RsfS is a bacterial ribosomal silencing factor, a protein that damps translation by keeping the ribosome's two subunits apart. The site of interest spans part of its beta sheet and the neighboring helices and loops, where aromatic and aliphatic side chains mix with acidic ones.

The target sequence: MVDSELLVTRAIQIAHDKKAENVKVLDVSERIQIADYFVICTVQNRRQAQAICSEIDYEMKHSKVPKARIEGFDSGWWILLDYDIVVIHVFHEEARDYYDLESLWADATDITERFASALDAPAAKSDDEANRD

The starting design, an 81-residue minibinder: MSEEIKKKLEILRKLKEELEELLEEAPDEKSDKRLTIRVEIPAGDADELTPVSMYGRSKREAIERIIKLVEHAIKKLEEAQ

Structure prediction before any mutation:
Amino acid sequence: MVDSELLVTRAIQIAHDKKAENVKVLDVSERIQIADYFVICTVQNRRQAQAICSEIDYEMKHSKVPKARIEGFDSGWWILLDYDIVVIHVFHEEARDYYDLESLWADATDITERFASALDAPAAKSDDEANRD
Amino acid sequence: MSEEIKKKLEILRKLKEELEELLEEAPDEKSDKRLTIRVEIPAGDADELTPVSMYGRSKREAIERIIKLVEHAIKKLEEAQ
């Protein structure tokens, strides 16, 4: 069984490492079948969006996660990676502003703070010294 | 007013009308499967369309969410004029 919180953690670490902004995690588990979480992030351009999508796809494949349905890759305007239990949205900043996905799911709980350590991963103090042996 | 904004508005307004027609016949019957409705919206360049999927517990819910998504975009583009 794939752990939805682990999927979220890895996705937002990759997004953060590639300088995505305004990262949010929504609990949609009471609003649609099968999905637990949406991950939402914002990028500045097509290449950044595609790079995030490709790295997530690569990481999940090597973690034995079934392949996502990926939409919107070519345009890089709004890329969707659908892993069933977690759906990842990579928005160009204009698309994020114009479509306001969060308002469509306004009754979903924003649980971004649950993943705060993942958003600080490169600067995470407790793990910054990985050579403690 | 930007020609880019005008073109995006035309596309989105037409899409909204089509979705409203679909909504009239859309079942509100909830499914144990995740229902997905796919549309195409303007990308950054109004000449480029990109697919977007919206989810719902029923076909009606998914269409209603797409309509709201499109309405918000129309409002933002109108404010940018």

All structures and binding outcomes here were predicted by a model, not measured. The starting binder met the target with two strands, nearby loops and its second helix. A script chose the mutations, always making them in the best design so far, the current lead.

The first mutant combined A43F and K76F, and its predicted affinity fell steeply. The binder's loop residue Ala43 had rested against target Trp77. Phenylalanine also reached target Trp78, Ala95 and Tyr99, but neighboring binder Pro42 lost its backbone hydrogen bond to Trp77. On the second helix, replacing Lys76 removed a salt bridge to target Asp97. Extra greasy contact apparently could not repay those polar losses.

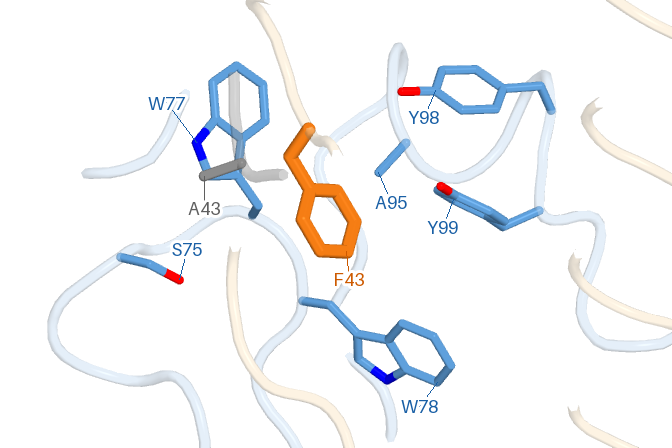
A43F is shown with the old side chain in gray, the new one in orange and target residues, including Trp77, Trp78, Ala95 and Tyr99, in blue. Only one of the repeated predictions is pictured each time, with dashes for its possible hydrogen bonds; the text goes by what most predictions agree on, which may be fewer bonds.

With A43L and L69I, the binder was expected to bind far less avidly. Leu43 spread onto target Trp78 and Tyr99, while binder Pro42 traded its hydrogen bond to target Trp77 for one to Tyr99. In the second helix, the beta-branched Ile69 touched target Leu101 but gave up Trp78, which leucine had reached.

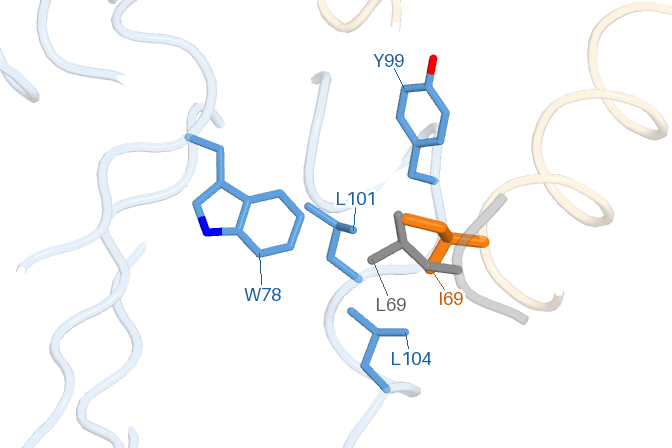
L69I is shown among target Trp78, Tyr99, Leu101 and Leu104.

A43V and R65A, placed in the current lead, shifted modelled binding very unfavorably. Even with the modest valine at 43, the bond from binder Pro42 to target Trp77 disappeared, suggesting that this loop had little spare room. On the second helix, Ala65 met target Leu104 but lost arginine's contact with Trp105.

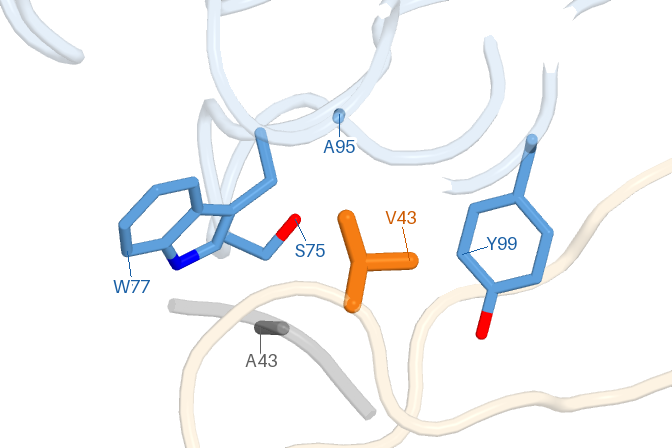
A43V appears beside target Ser75, Trp77, Ala95 and Tyr99.

When L69F and A73P went into the binder, computed affinity dropped sharply. Phe69 kept the same target partners as leucine. Binder Ala73, however, had made a backbone-to-backbone hydrogen bond from the second helix to target Tyr98, and this vanished. Proline lacks an amide hydrogen and tends to distort helices, making it a plausible cause, though the bulkier ring at 69 may also have hurt.

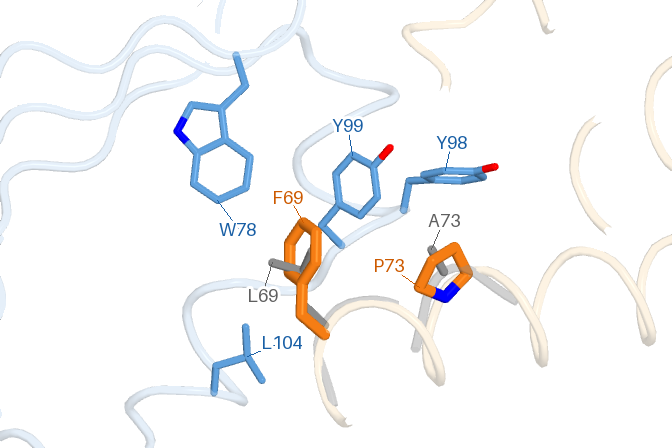
L69F and A73P are drawn with target Trp78, Tyr98, Tyr99 and Leu104.

The E48D and R65L form of the binder was predicted to grip the target less tightly, so the starting design remained the current lead. The binder's loop residue Glu48 had formed a salt bridge with target Arg46 and leaned on Ser75. Aspartate has the same charge but is one carbon shorter, and it lost the bridge and only grazed Ser75. Leu65 kept target Trp105 and added Leu104, so the more visible damage was at 48.

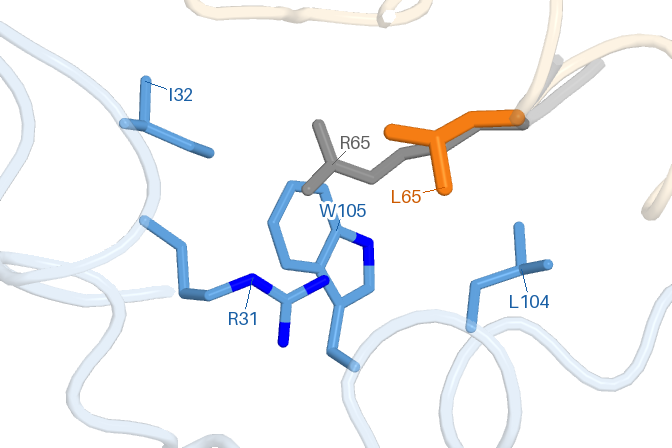
R65L is shown near target Arg31, Ile32, Leu104 and Trp105.

Where Y55F and H72N were made, predicted affinity climbed, and this mutant became the current lead. On the second strand, Phe55 gave up tyrosine's hydrogen bond to target Asp82, stayed among target Ile32, Phe38, Leu80 and Val87, and added Trp105. On the second helix, His72 had bonded to the backbone of target Tyr98, whereas Asn72 bonded to the target's Tyr99 backbone and to Ser103. A plain ring may suit that oily pocket, and a short amide that polar edge, but their effects were not separated.

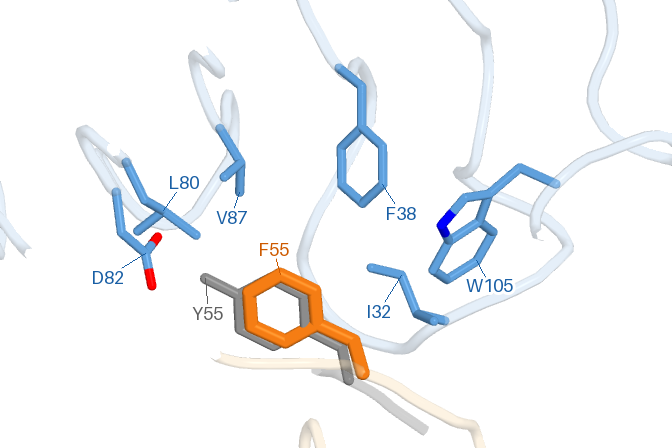
Y55F is shown with target Ile32, Phe38, Leu80, Asp82, Val87 and Trp105.

With I41F and T50S, the binder was expected to bind much less avidly. Ile41, on its first strand, had lain against target Tyr99. Thr50, on the second, had hydrogen-bonded to target Ser75 while touching Trp77. The mutant could not be placed reliably on the target, so its contacts are unknown. Phenylalanine may have crowded the interface, and serine keeps threonine's hydroxyl but lacks the methyl group that helps with packing.

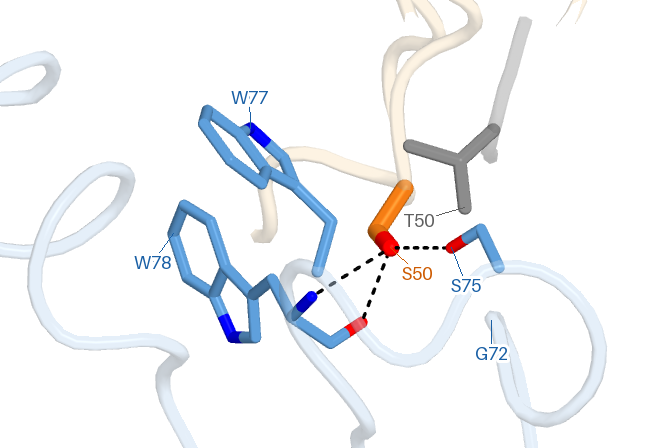
T50S appears with target Gly72, Ser75, Trp77 and Trp78.

V52A and K68E, introduced into the current lead, weakened modelled binding greatly. On the second strand, the smaller Ala52 still reached target Trp78. Lys68, on the second helix, had rested on target Leu104, but glutamate found no lasting partner, and binder Thr50 and Met54 also came away from target Trp77 and Trp105, respectively. Lysine's long carbon chain can act as a hydrophobic surface, and a shorter, negative side chain may be a poor substitute beside an already acidic target.

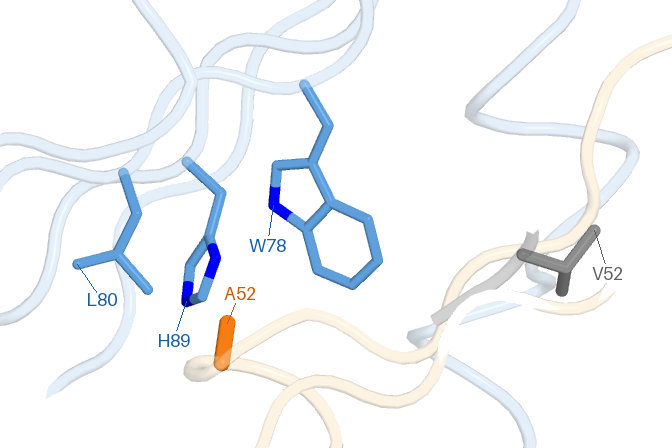
V52A is shown by target Trp78, Leu80 and His89, with the old binder laid onto the new pose.

When R65L and K68E were put in together, computed affinity again fell a long way. In the current lead, Arg65 hydrogen-bonded to the backbone of target Leu104 and lay against Trp105. Leucine lost both interactions and merely brushed target Arg31 and Leu104. Glu68 did touch Leu104 this time, so loss of that contact cannot explain both K68E results. The charge reversal was common to them, though it was never tested alone.

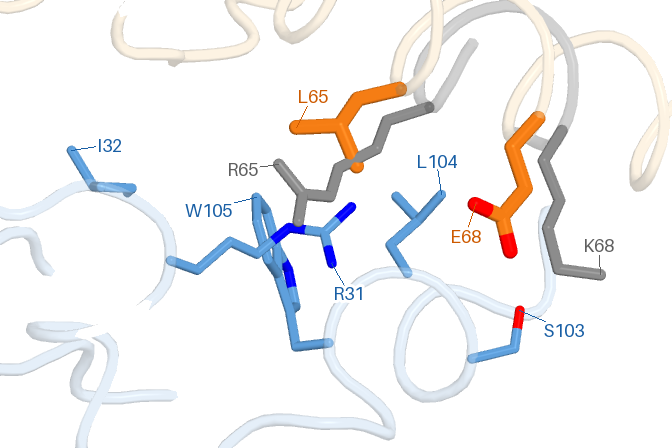
R65L and K68E are drawn with target Arg31, Ile32, Ser103, Leu104 and Trp105.

The G56M and A73W form was predicted to hold the target far less tightly. Gly56, on the binder's second strand, had only skimmed target Ile32, while Ala73 sat against target Tyr99, close enough for its backbone bond to Tyr98. No trustworthy structure of the complex emerged. Both mutations put large side chains where tiny ones had been, so crowding is a reasonable guess.

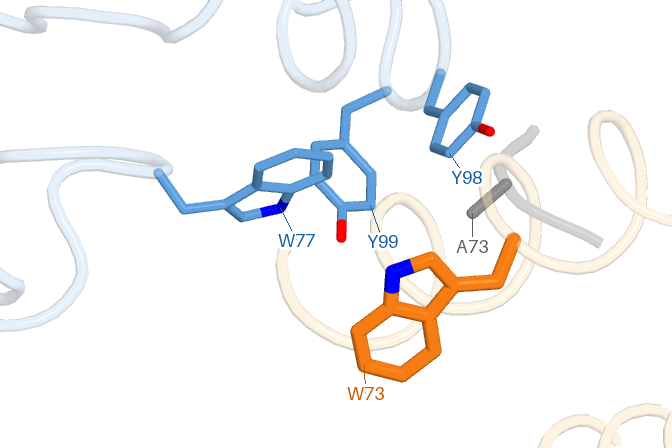
A73W is shown beside target Trp77, Tyr98 and Tyr99, with the mutant laid onto the earlier design's pose.

Where A43E and R65P were made, predicted affinity plunged. Glu43 stayed on target Trp77 and gained a hydrogen bond to Ser75, but nearby binder Glu48 lost its salt bridge to target Arg46, and binder Asp45 came close to the similarly charged target Glu94. Pro65 gave up arginine's hold on target Leu104 and Trp105, keeping only a faint touch on Leu104. A disturbed loop and a proline-strained helix could both have contributed.

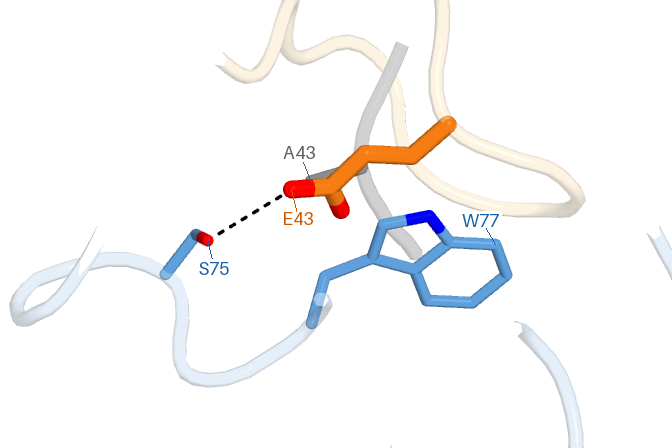
A43E appears next to target Ser75 and Trp77.

With E48T and F55M, the binder was expected to bind far more weakly. Thr48 made no stable contact with the target, so the salt bridge to Arg46 was gone again. Met55 kept target Leu80 and Val87 and found Ile34, but let go of Ile32, Phe38 and Trp105. Methionine is hydrophobic, yet its slim, flexible chain probably fills this broad pocket less well than a ring.

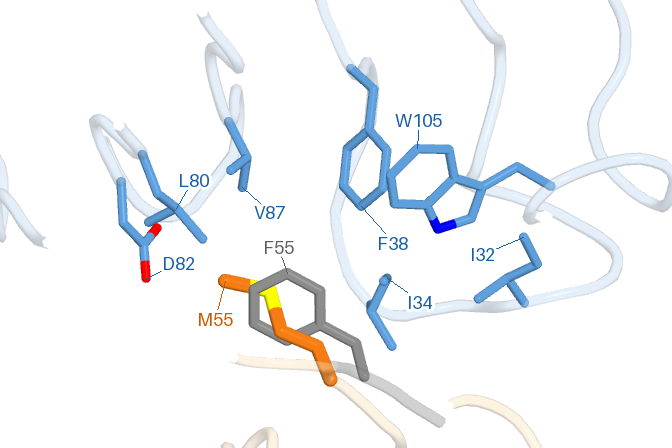
F55M is shown among target Ile32, Ile34, Phe38, Leu80, Val87 and Trp105.

V52A and I66A, placed in the current lead, shifted modelled binding favorably, and both were carried forward. Ala52 still touched target Trp78, and position 66, on the second helix, had no persistent target contact before or after. The gains came elsewhere: binder Ile41 and Met54 both reached target Trp78, and binder Pro51 met target Glu71, although Met54 left Trp105. Trimming the two side chains may have let the binder settle around Trp78. V52A had also been in a much poorer mutant with K68E, so its partner mutation evidently mattered.

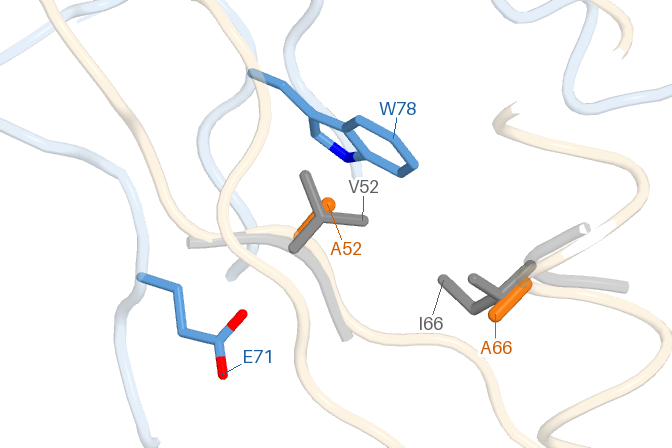
V52A and I66A are drawn with target Glu71 and Trp78.

When K33Q and A73L went into this new lead, computed affinity fell. The binder's loop position 33 made only glancing contact with the target as either lysine or glutamine. Leu73 lay against target Tyr98 and Tyr99 but lost the backbone bond to Tyr98, and neighboring binder Asn72 lost its bond and packing with Tyr99. The larger side chain seems to have propped the helix away from the target's backbone.

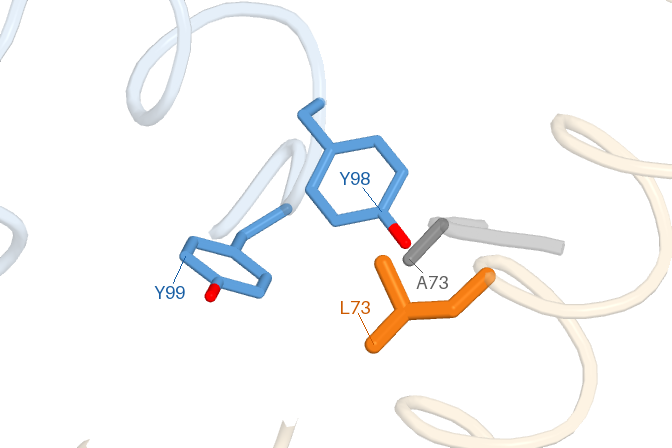
A73L is shown against target Tyr98 and Tyr99.

The R65L and L77Y form was predicted to grip the target more tightly, and it took over as the current lead. Near the end of the second helix, Tyr77 kept leucine's contact with target Tyr98 and added a hydrogen bond to Glu94. The binder's first helix joined in too, with Lys8 forming a salt bridge to target Glu94 and Leu12 resting on target Tyr99. Leu65 stayed on target Trp105 but lost the bond to the Leu104 backbone. Since R65L had been in two poorer mutants, tyrosine looks the likelier source of the gain, though neither mutation was tested alone.

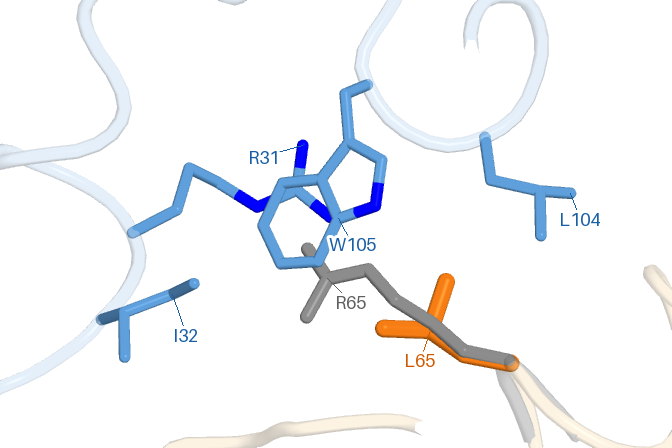
R65L appears with target Arg31, Ile32, Leu104 and Trp105.

Where K8W and K76D were made, predicted affinity dropped steeply. Both binder lysines had been in salt bridges, Lys8 with target Glu94 and Lys76 with target Asp97. The mutant's position on the target was too uncertain to read contacts from. Neither replacement can pair its charge with an acid, however, and aspartate at 76 would be expected to repel Asp97.

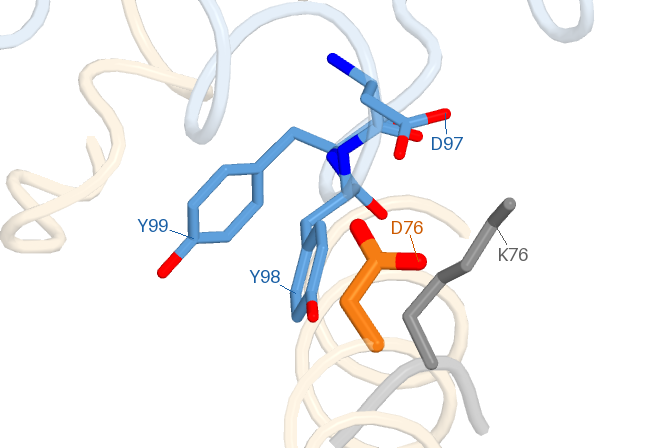
K76D is shown near target Asp97, Tyr98 and Tyr99, with the mutant laid onto the earlier design's pose.

With A43I and K76L, the binder was expected to bind much less avidly. Ile43 reached target Ala95 and Tyr99, but binder Pro42 lost its bond to target Trp77, just as it had with phenylalanine, leucine and valine at 43. Leu76 kept target Tyr98 while losing both the packing and the salt bridge with Asp97. Once more, hydrophobic bulk seemed a poor trade for well-placed polar bonds.

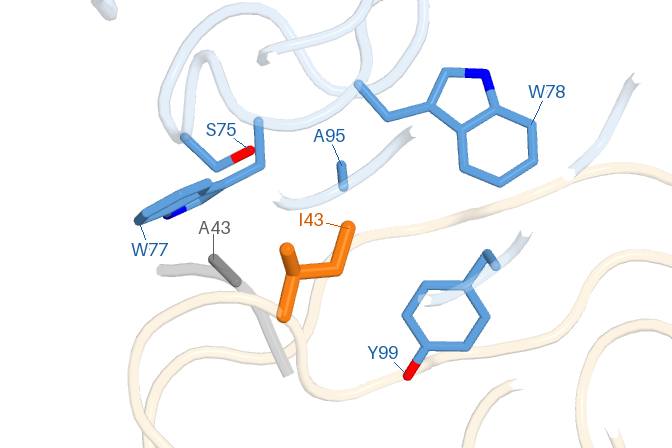
A43I is drawn among target Ser75, Trp77, Trp78, Ala95 and Tyr99.

P42L and A43P, placed in the current lead, shifted modelled binding very unfavorably. Pro42 and Ala43, where the binder's first strand runs into a loop, had held target Trp77 through a backbone bond and a snug contact. The mutant yielded no dependable binding arrangement. Moving a rigid proline along by one residue may have reshaped the backbone that made those contacts.

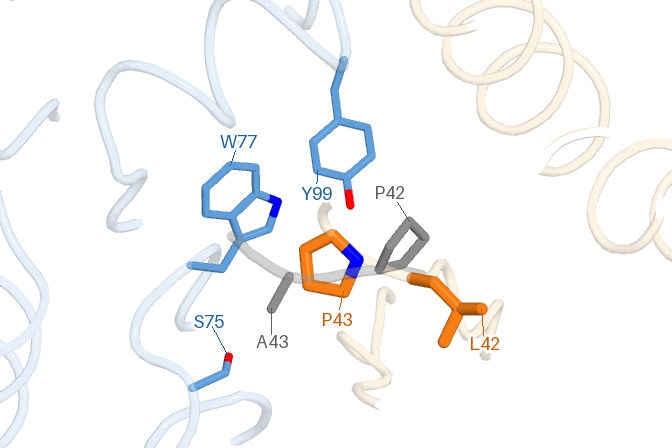
A43P and P42L appear with target Ser75, Trp77 and Tyr99.

When Y77L and A80G were put into the binder, computed affinity declined. Leu77 still touched target Tyr98 but could not bond to Glu94, and the first-helix contacts from binder Lys8 and Leu12 disappeared as well. At the tip of the second helix, Gly80 lost alanine's light touch on target Tyr98. This reversal supports a role for tyrosine at 77, although glycine may also have loosened the helix end.

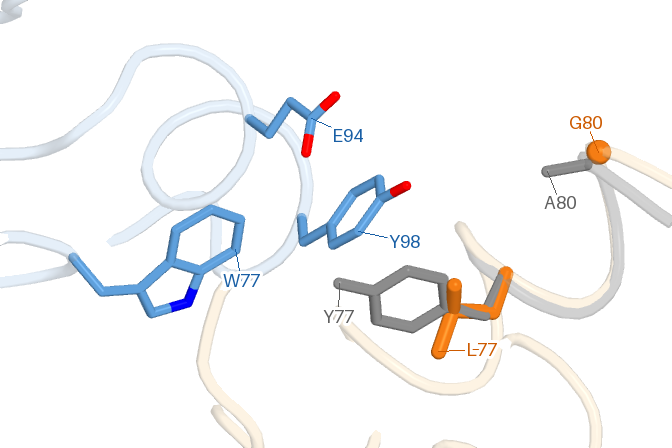
Y77L and A80G are shown with target Trp77, Glu94 and Tyr98.

The best design overall therefore carried V52A, Y55F, R65L, I66A, H72N and L77Y. It was predicted to bind far better than the starting design, with a confidently modelled interface.

Its sequence: MSEEIKKKLEILRKLKEELEELLEEAPDEKSDKRLTIRVEIPAGDADELTPASMFGRSKREAIELAIKLVENAIKKYEEAQ

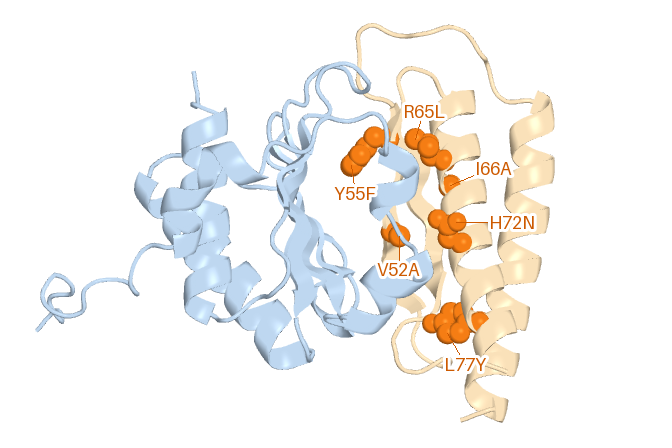
The whole final complex is shown with the target in pale blue, the binder in pale orange and the side chains that differ from the start as orange spheres.

For a binder to this face of RsfS, the predictions favor a closely fitted hydrophobic center, though paired mutations leave each residue's share an inference. Binder position 55 suits an aromatic ring, phenylalanine in the best design, in the pocket of target Ile32, Phe38, Leu80 and Val87. Binder Ile41, Ala52, Met54 and Leu69 gather around target Trp78, with a small alanine at 66 away from the interface. Either arginine or leucine at 65 can cover target Trp105.

Around that center, the predictions favor polar side chains with the right charge and reach. These are glutamate at 48 for target Arg46, threonine at 50 for target Ser75, asparagine at 72 for the target's Tyr99 backbone and Ser103, lysine at 76 for target Asp97, and tyrosine at 77 together with lysine at 8 for target Glu94.

They also favor keeping alanine at 43 and 73, where the binder's backbone comes close enough to bond with target Trp77 and Tyr98. The changes to avoid are added bulk at those two positions, proline within the second helix, acidic residues at 68 or 76, and any greasy contact bought at the cost of the salt bridges to target Arg46, Glu94 or Asp97.